Engineer: The target is superoxide dismutase from Alphaproteobacteria, possibly a single domain of it.

Target sequence: MKVVAIAHRSDKHQAEDFAPHLEAESAYAMKLFADEKVRELYSRSDGNGAVLVLEADSVEDAEEMLNGLPLVKLGLLSIEVYGVKPYRGFVANVS

Starting minibinder: GKMKVRFKTYMGLLLIFIDVGDKFYYVAIPKEEFEKSNKKEVFAQAKYVEDGGPAKVPMTEEQAEKIFELAKERIDRDELSEYIL

Here is the predicted structure of the unmutated complex.
Amino acid sequence: MKVVAIAHRSDKHQAEDFAPHLEAESAYAMKLFADEKVRELYSRSDGNGAVLVLEADSVEDAEEMLNGLPLVKLGLLSIEVYGVKPYRGFVANVS
Amino acid sequence: GKMKVRFKTYMGLLLIFIDVGDKFYYVAIPKEEFEKSNKKEVFAQAKYVEDGGPAKVPMTEEQAEKIFELAKERIDRDELSEYIL
Repeated sequence: MKVVAIAHRSDKHQAEDFAPHLEAESAYAMKLFADEKVRELYSRSDGNGAVLVLEADSVEDAEEMLNGLPLVKLGLLSIEVYGVKPYRGFVANVS
Repeated sequence: GKMKVRFKTYMGLLLIFIDVGDKFYYVAIPKEEFEKSNKKEVFAQAKYVEDGGPAKVPMTEEQAEKIFELAKERIDRDELSEYIL
């Protein structure tokens, strides 16, 4: 199934708290991207986190994959997750 | 031995994923920078997945040349492509 996730940067931390972990964070995300678990990955234009589109067996499996992110483990990012399905208007019948 | 290489273009980046045994390496380079780079410069940017740190990919000169040529052919392809070398 397809899952959309929004990562939120902690406002309780400074850039120096993030910097030591950014390489490991990018590497973890890159592995998920290479394995096609993450289909789309964006930095938010406001600088306050990321947006991800995932393929997962369930919302719980998507959460588990994303909870493995170094910045999430450290509490520097929080993740909200939404399972999605095809837009209902695309499946409207024509009679 | 065996080497698996995957190529993907994403939002103006060329991504090269390289599996050697149980180890995973990657290059992520802007397409414009790749077009200005030689083989040595491209692979100097390689990283190791376990820590995102700099890495030297264990490959032969023949493998490196093949990967570089495939990268040139695949630079505009959005879908993941895979090769065994």

Analyst: All structures and binding effects discussed here are computed predictions rather than laboratory measurements.

Engineer: Are the binder substitutions Phe17Leu and Phe24Met together predicted to strengthen or weaken binding?

Analyst: To weaken it greatly, so the starting design remains the current lead. The two rings sit on neighbouring strands, covering Met30, Lys31 and Ala34 on a target helix. The variant has no reliable pose, so I can only infer that this patch misses the broad aromatic surfaces.

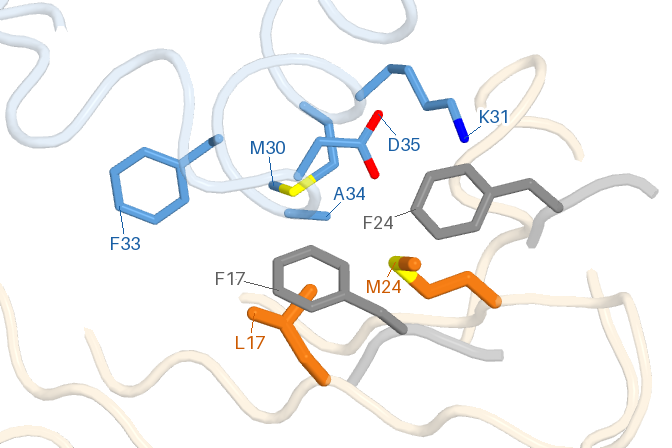
Phe17Leu and Phe24Met beside target Met30, Lys31 and Ala34, with old side chains gray, new ones orange and target residues blue. The close-ups each come from a single predicted structure, whose polar contacts are dashed; only those that persist from model to model count as bonds in the text.

Engineer: Is Lys8Ile with Tyr26Ile a favourable change?

Analyst: It is predicted to be neutral and is not kept. Lys8, on the first strand, rests against target Phe33, while Tyr26, on the third, covers target Ala27 and Met30. The shorter isoleucines only graze Phe33 and Met30, and binder Asp51 loses its backbone hydrogen bond to target Ala24. Binder Val49 picks up Met30 as Phe17 switches from it to Phe33, which may compensate.

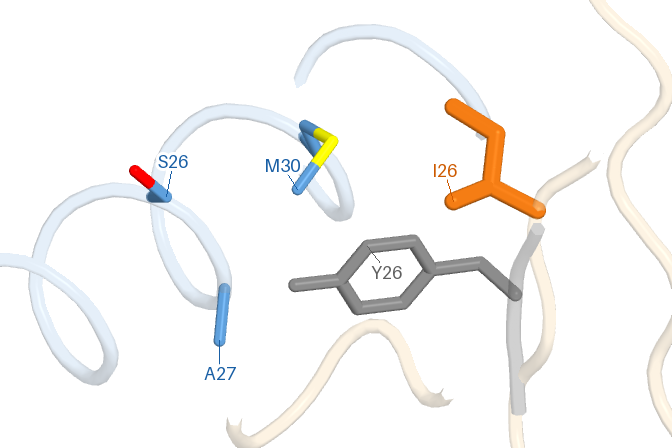
Tyr26Ile near target Ser26, Ala27 and Met30.

Engineer: Does Tyr10Met with Tyr26Ile bind more tightly than the current lead?

Analyst: No, predicted binding is weaker. Tyr10, on the first strand, lies against target Phe33 and hydrogen-bonds to the backbone of target Leu41. Methionine gives up both for contact with target Tyr42. Ile26 behaves as in the previous, neutral step, which points toward Tyr10Met without isolating it.

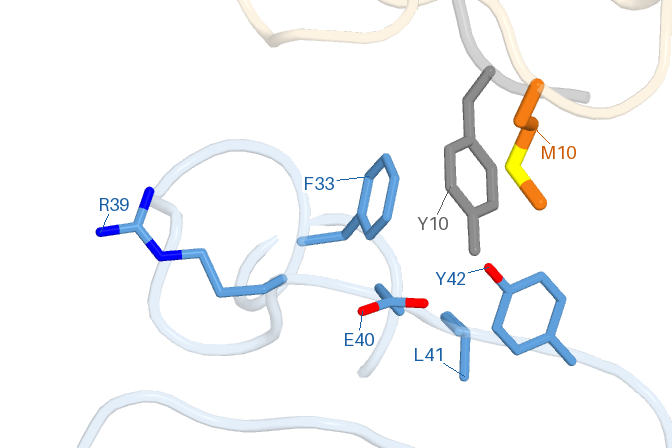
Tyr10Met near target Phe33, Leu41 and Tyr42.

Engineer: Do Val49Met and Leu80Ile give the target a stronger partner?

Analyst: An equivalent one, by prediction, so the current lead stays. Both are loop positions. The longer Met49 trades target Ala27 for Met30 while keeping Lys31, and Ile80 meets target Glu36 just as leucine does. Binder Phe24 loses its packing on target Lys31 and Ala34, at no evident net cost.

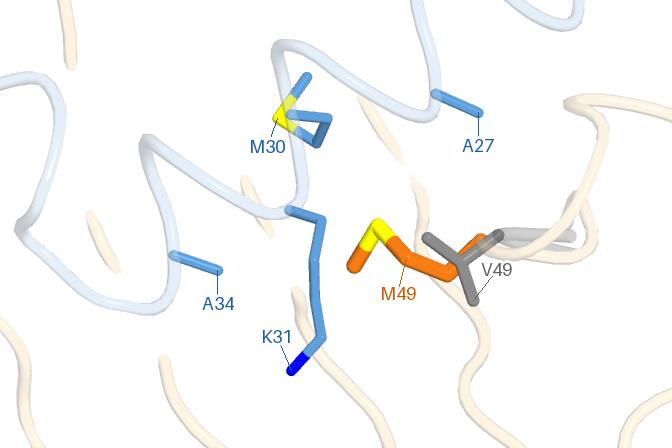
Val49Met near target Ala27, Met30 and Lys31.

Engineer: In what direction, if any, would Tyr26Phe with Leu80Ile move binding?

Analyst: Downward, the prediction says. Tyr26 normally covers target Ala27 and Met30, and Leu80 meets target Glu36, but this variant has no dependable pose. Ile80 is tolerated in the previous step, so suspicion falls on Phe26. Its missing hydroxyl is an incomplete explanation, since Ile26 lacks one too and appears in a neutral variant.

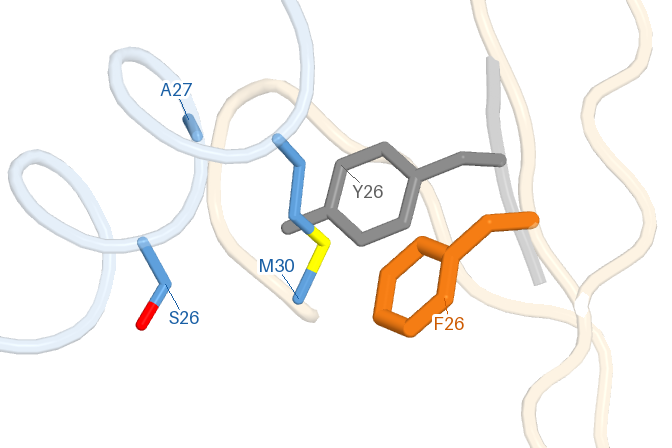
Tyr26Phe near target Ser26, Ala27 and Met30.

Engineer: What about Tyr10Phe with Tyr26Phe? Worth it?

Analyst: Probably not; binding is predicted to fall. Phe10 touches target Phe33, Glu40, Leu41 and Tyr42, but has no hydroxyl to bond with the Leu41 backbone. Phe26 keeps target Met30 and loses Ala27, and the bond between binder Asp51 and target Ala24 goes too. Wider packing at position 10 apparently cannot cover these losses.

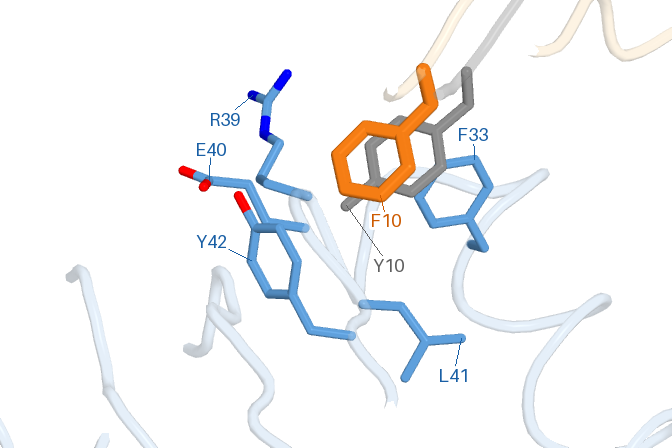
Tyr10Phe near target Phe33, Glu40, Leu41 and Tyr42.

Engineer: Do Tyr10Phe, Phe17Tyr, Ala28Leu and Gly53Tyr together strengthen or weaken binding?

Analyst: They are predicted to weaken it sharply. Tyr10 loses the hydroxyl suited to the target's Leu41 backbone, while Phe17 gains one beside nonpolar target Met30 and Ala34. Strand residue Ala28 and loop residue Gly53, which only brush target Met30 and Glu23 respectively, become much bulkier. Crowding is plausible, but without a credible pose the cause stays open.

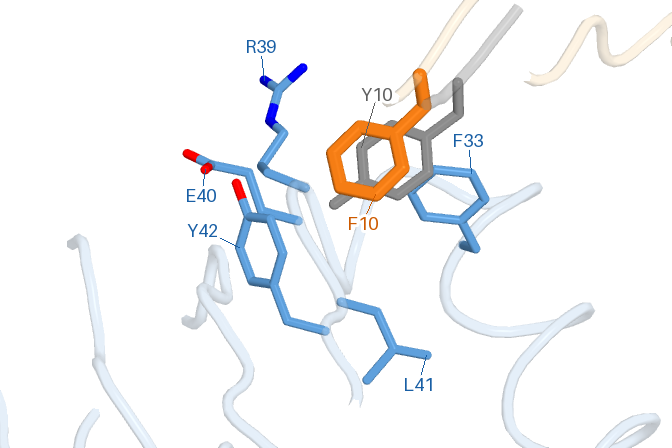
Tyr10Phe near target Phe33, Leu41 and Tyr42.

Engineer: Is Phe17Tyr with Val49Leu favourable?

Analyst: No, it is predicted to be unfavourable. Tyr17 retains the packing on target Met30 and Ala34, and Leu49 moves from target Ala27 to Met30 while keeping Lys31. Elsewhere, binder Arg6 loses its salt bridge to target Asp35 and its packing on Ala34, and binder Phe24 leaves Lys31. The larger side chains may unsettle their neighbours.

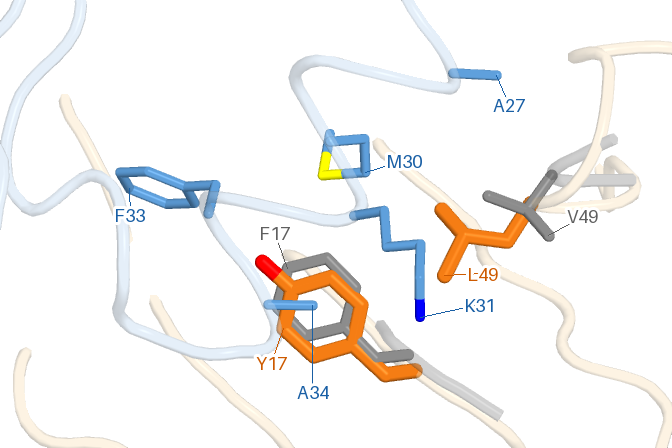
Phe17Tyr and Val49Leu near target Ala27, Met30, Lys31 and Ala34.

Engineer: Does a variant with Tyr10Phe, Phe17Tyr, Val49Asp and Gly52Tyr bind more tightly?

Analyst: No, its computed binding is weaker. Tyr52 turns a glancing loop contact into packing on target Glu23, Ala24 and Ala27, and Tyr17 keeps target Met30 and Ala34. However, charged Asp49 abandons valine's packing on target Ala27 and Lys31, and the hydrogen bonds to the target's Leu41 and Ala24 backbones disappear. Those losses seem to outweigh the added surface.

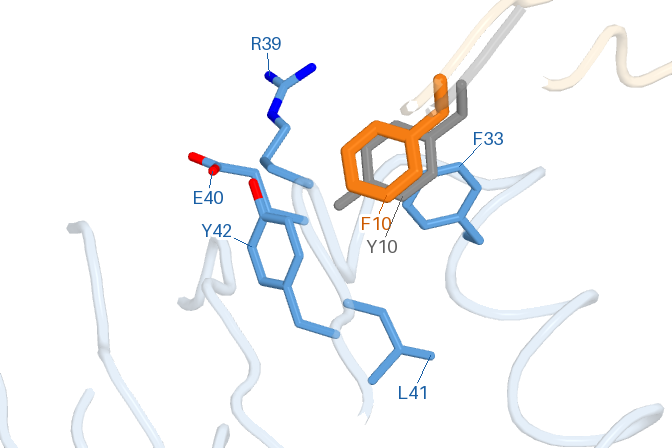
Tyr10Phe beside target Phe33, Glu40, Leu41 and Tyr42.

Engineer: Do Lys8Met and Asp51His make a stronger partner?

Analyst: A weaker one, as modelled. Met8 preserves the contact with target Phe33. Loop residue His51 only skims target Glu23 and Ala24, without the backbone bond that Asp51 makes to Ala24. That bond uses main-chain atoms, so the loop probably sits differently, though its loss in an earlier neutral step argues against it being the whole cause.

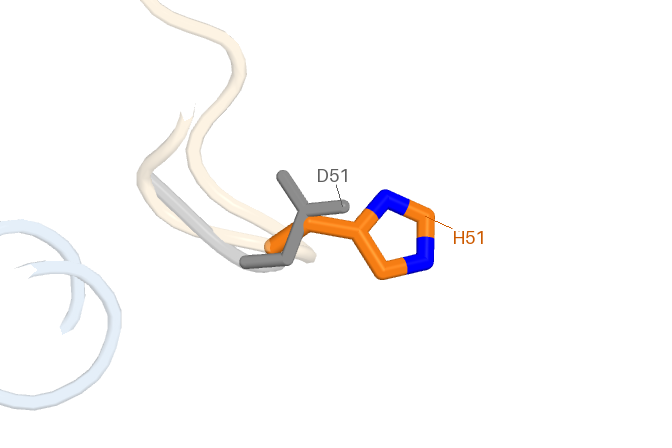
Asp51His, with no target residue near enough to be drawn.

Engineer: Which way would Leu15Asn with Asp51Phe move binding?

Analyst: Upward in the prediction, and this becomes the current lead. Leu15, on the second strand, packs against target Met30 and Phe33, whereas polar Asn15 hardly reaches Met30. Phe51 exchanges the backbone bond to target Ala24 for a faint touch. Neither local change explains a gain, but binder Phe17 now reaches Phe33 and Phe24 reaches Met30, so the rings may settle better.

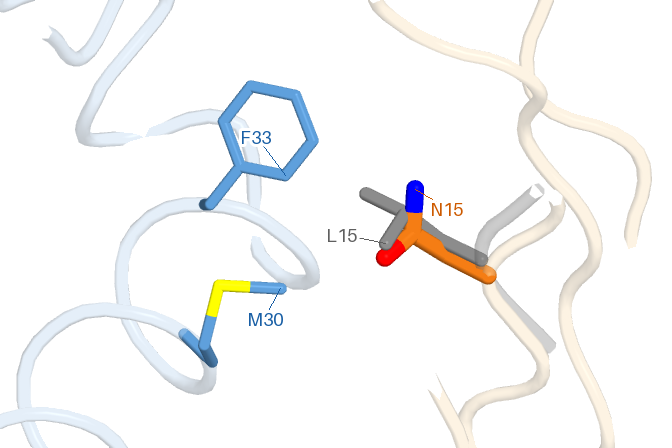
Leu15Asn near target Met30 and Phe33.

Engineer: On that new lead, is Glu50Gly with Leu80Asp worth it?

Analyst: Probably not, as a drop in binding is expected. Loop position 50 has no lasting target contact with either residue. Asp80 replaces leucine's packing on target Glu36 with a negative charge beside another negative charge. Repulsion is the likely problem, though glycine could also loosen its loop.

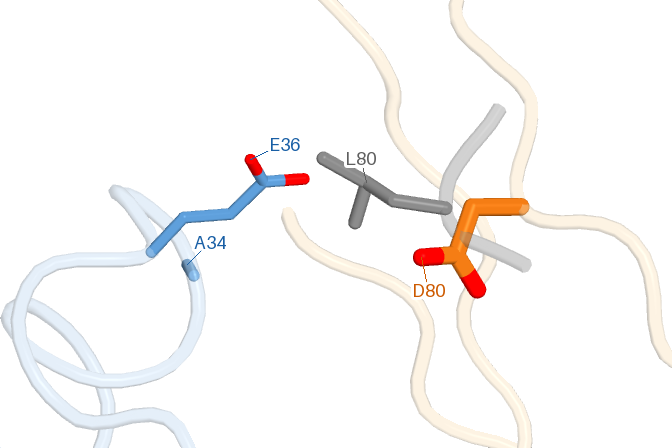
Leu80Asp near target Ala34 and Glu36.

Engineer: Do Phe24Arg and Val49Ile strengthen or weaken binding?

Analyst: They weaken predicted binding by a large margin, and the pose shifts. Arg24 forms a salt bridge with target Asp35, but gives up the ring's packing on target Met30, Lys31 and Ala34. Binder Arg6 loses its own bridge to Asp35, and position 49 slides from target Ala27 to Lys31 and Ala34. Even with new contacts at target Arg39 and Tyr42, a charge seems a poor replacement for that ring.

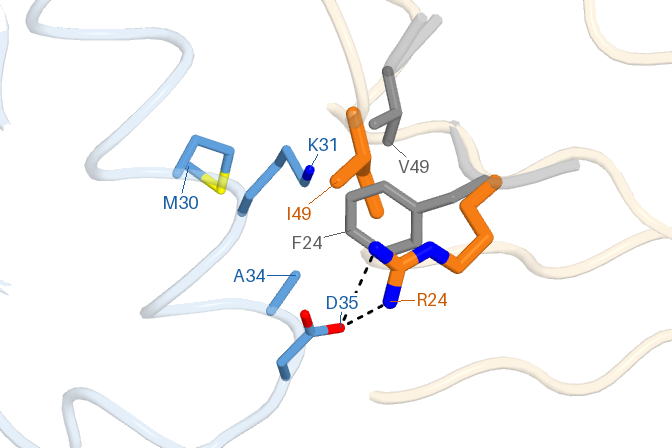
Phe24Arg and Val49Ile near target Met30, Lys31, Ala34 and Asp35, with the old binder overlaid on the new pose.

Engineer: Is Phe24Ile with Gly52Ser a favourable change?

Analyst: No, it is predicted to be strongly unfavourable, and no trustworthy pose emerges. Gly52 only brushes target Glu23 and Ala24, while Phe24 spans target Met30, Lys31 and Ala34. Isoleucine is hydrophobic but smaller and branched. With the methionine and arginine variants also faring badly, the ring itself probably matters, although none changes it alone.

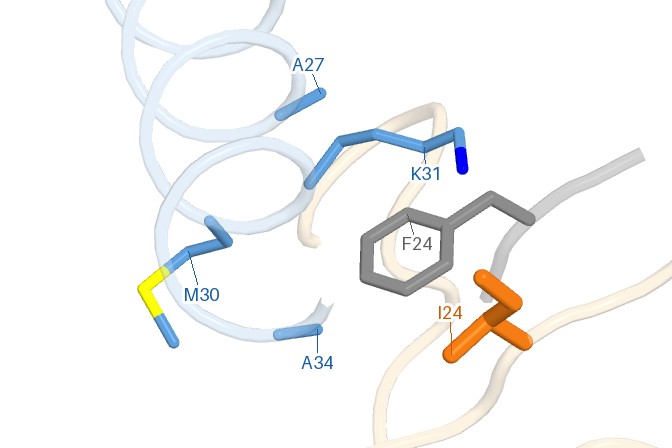
Phe24Ile near target Met30, Lys31 and Ala34.

Engineer: Do Met11Gln, Phe51Asp, Gly53Lys and Thr60Ser together give tighter binding?

Analyst: Yes, predicted binding is tighter, and all four loop substitutions enter the current lead. Gln11 swaps methionine's packing on target Tyr42 for a hydrogen bond to the Leu41 backbone. Restoring Asp51 recovers the backbone bond to target Ala24. Lys53 loses glycine's backbone bond to target Glu23 and only grazes it, and binder Asp19 loses a salt bridge to target Lys31. Position 60 makes no stable contact. The added backbone bonds plausibly help, but no substitution can claim sole credit.

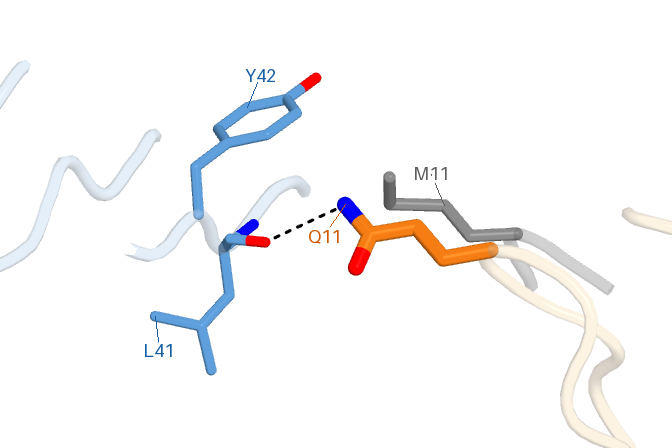
Met11Gln near target Leu41 and Tyr42.

Engineer: Do Pro54Lys and Leu80Met give the target a stronger partner?

Analyst: Yes, a stronger one is predicted, and both are carried forward. Position 80 moves from target Glu36 to Ala34, a more natural neighbour for a flexible, nonpolar side chain. Position 54 has no persistent target contact before or after, though removing proline could let its loop adjust. Either may contribute.

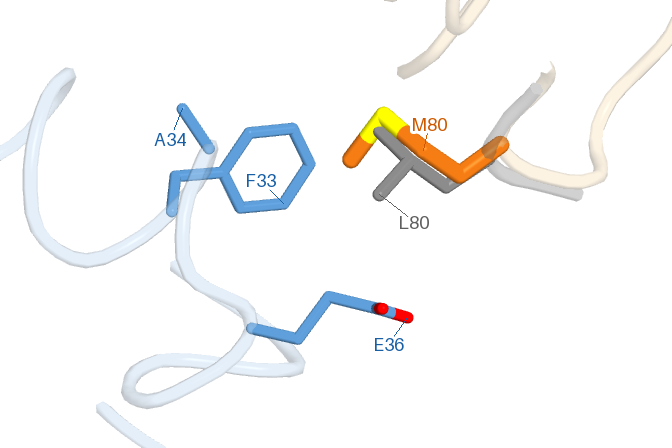
Leu80Met near target Phe33, Ala34 and Glu36.

Engineer: In what direction would Tyr10Leu with Phe17Leu move binding?

Analyst: Downward, as computed, so neither is kept. Leu10 touches target Phe33, Glu40 and Tyr42 but loses the bond to the Leu41 backbone. Leu17 still meets target Phe33 and Ala34, while binder Arg6 leaves Ala34 and switches its salt bridge from target Asp35 to Glu36. The smaller side chains appear to preserve contact without preserving the fit.

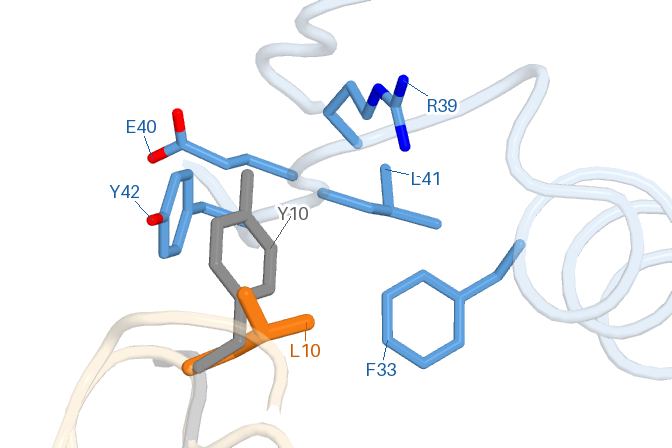
Tyr10Leu near target Phe33, Glu40, Leu41 and Tyr42, with the old binder overlaid on the new pose.

Engineer: Which design comes out best overall?

Analyst: The one carrying Met11Gln, Leu15Asn, Gly53Lys, Pro54Lys, Thr60Ser and Leu80Met, with Asp51 restored. It is predicted to bind far better than the starting design, with a confidently modelled interface.

Final sequence: GKMKVRFKTYQGLLNIFIDVGDKFYYVAIPKEEFEKSNKKEVFAQAKYVEDGKKAKVPMSEEQAEKIFELAKERIDRDEMSEYIL

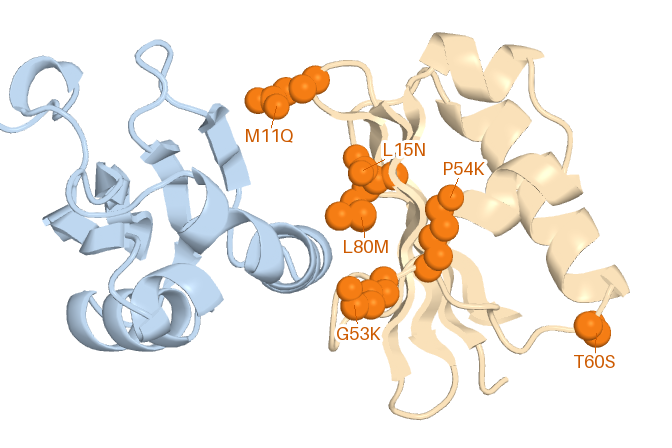
The whole final complex, with the target pale blue, the binder pale orange and side chains that differ from the start as orange spheres.

Engineer: So what does this target want from a binder?

Analyst: The predictions favor aromatic cover for the target's helix, with binder Phe17 on Phe33 and Ala34, Phe24 on Lys31 and Ala34, and Tyr26 on Ala27 and Met30. Nonpolar Val49 and Met80 extend that cover, Lys8 rests on target Phe33, and position 15 can be small and polar.

Around this patch, they favor polar anchors. Binder Tyr10 and Gln11 hydrogen-bond to the target's Leu41 backbone, and Asp51 pairs backbones with target Ala24. Binder Arg6 bonds to the target's Ala34 backbone and forms a salt bridge with Asp35, while in the final model Lys53 forms one with target Glu23.

They argue against replacing Phe24 above all, and also against replacing Tyr10 or Phe17, putting phenylalanine at position 26, or placing an acid beside target Glu36. These are inferences from combined substitutions, and several weaker variants show that extra contacts alone do not raise predicted binding.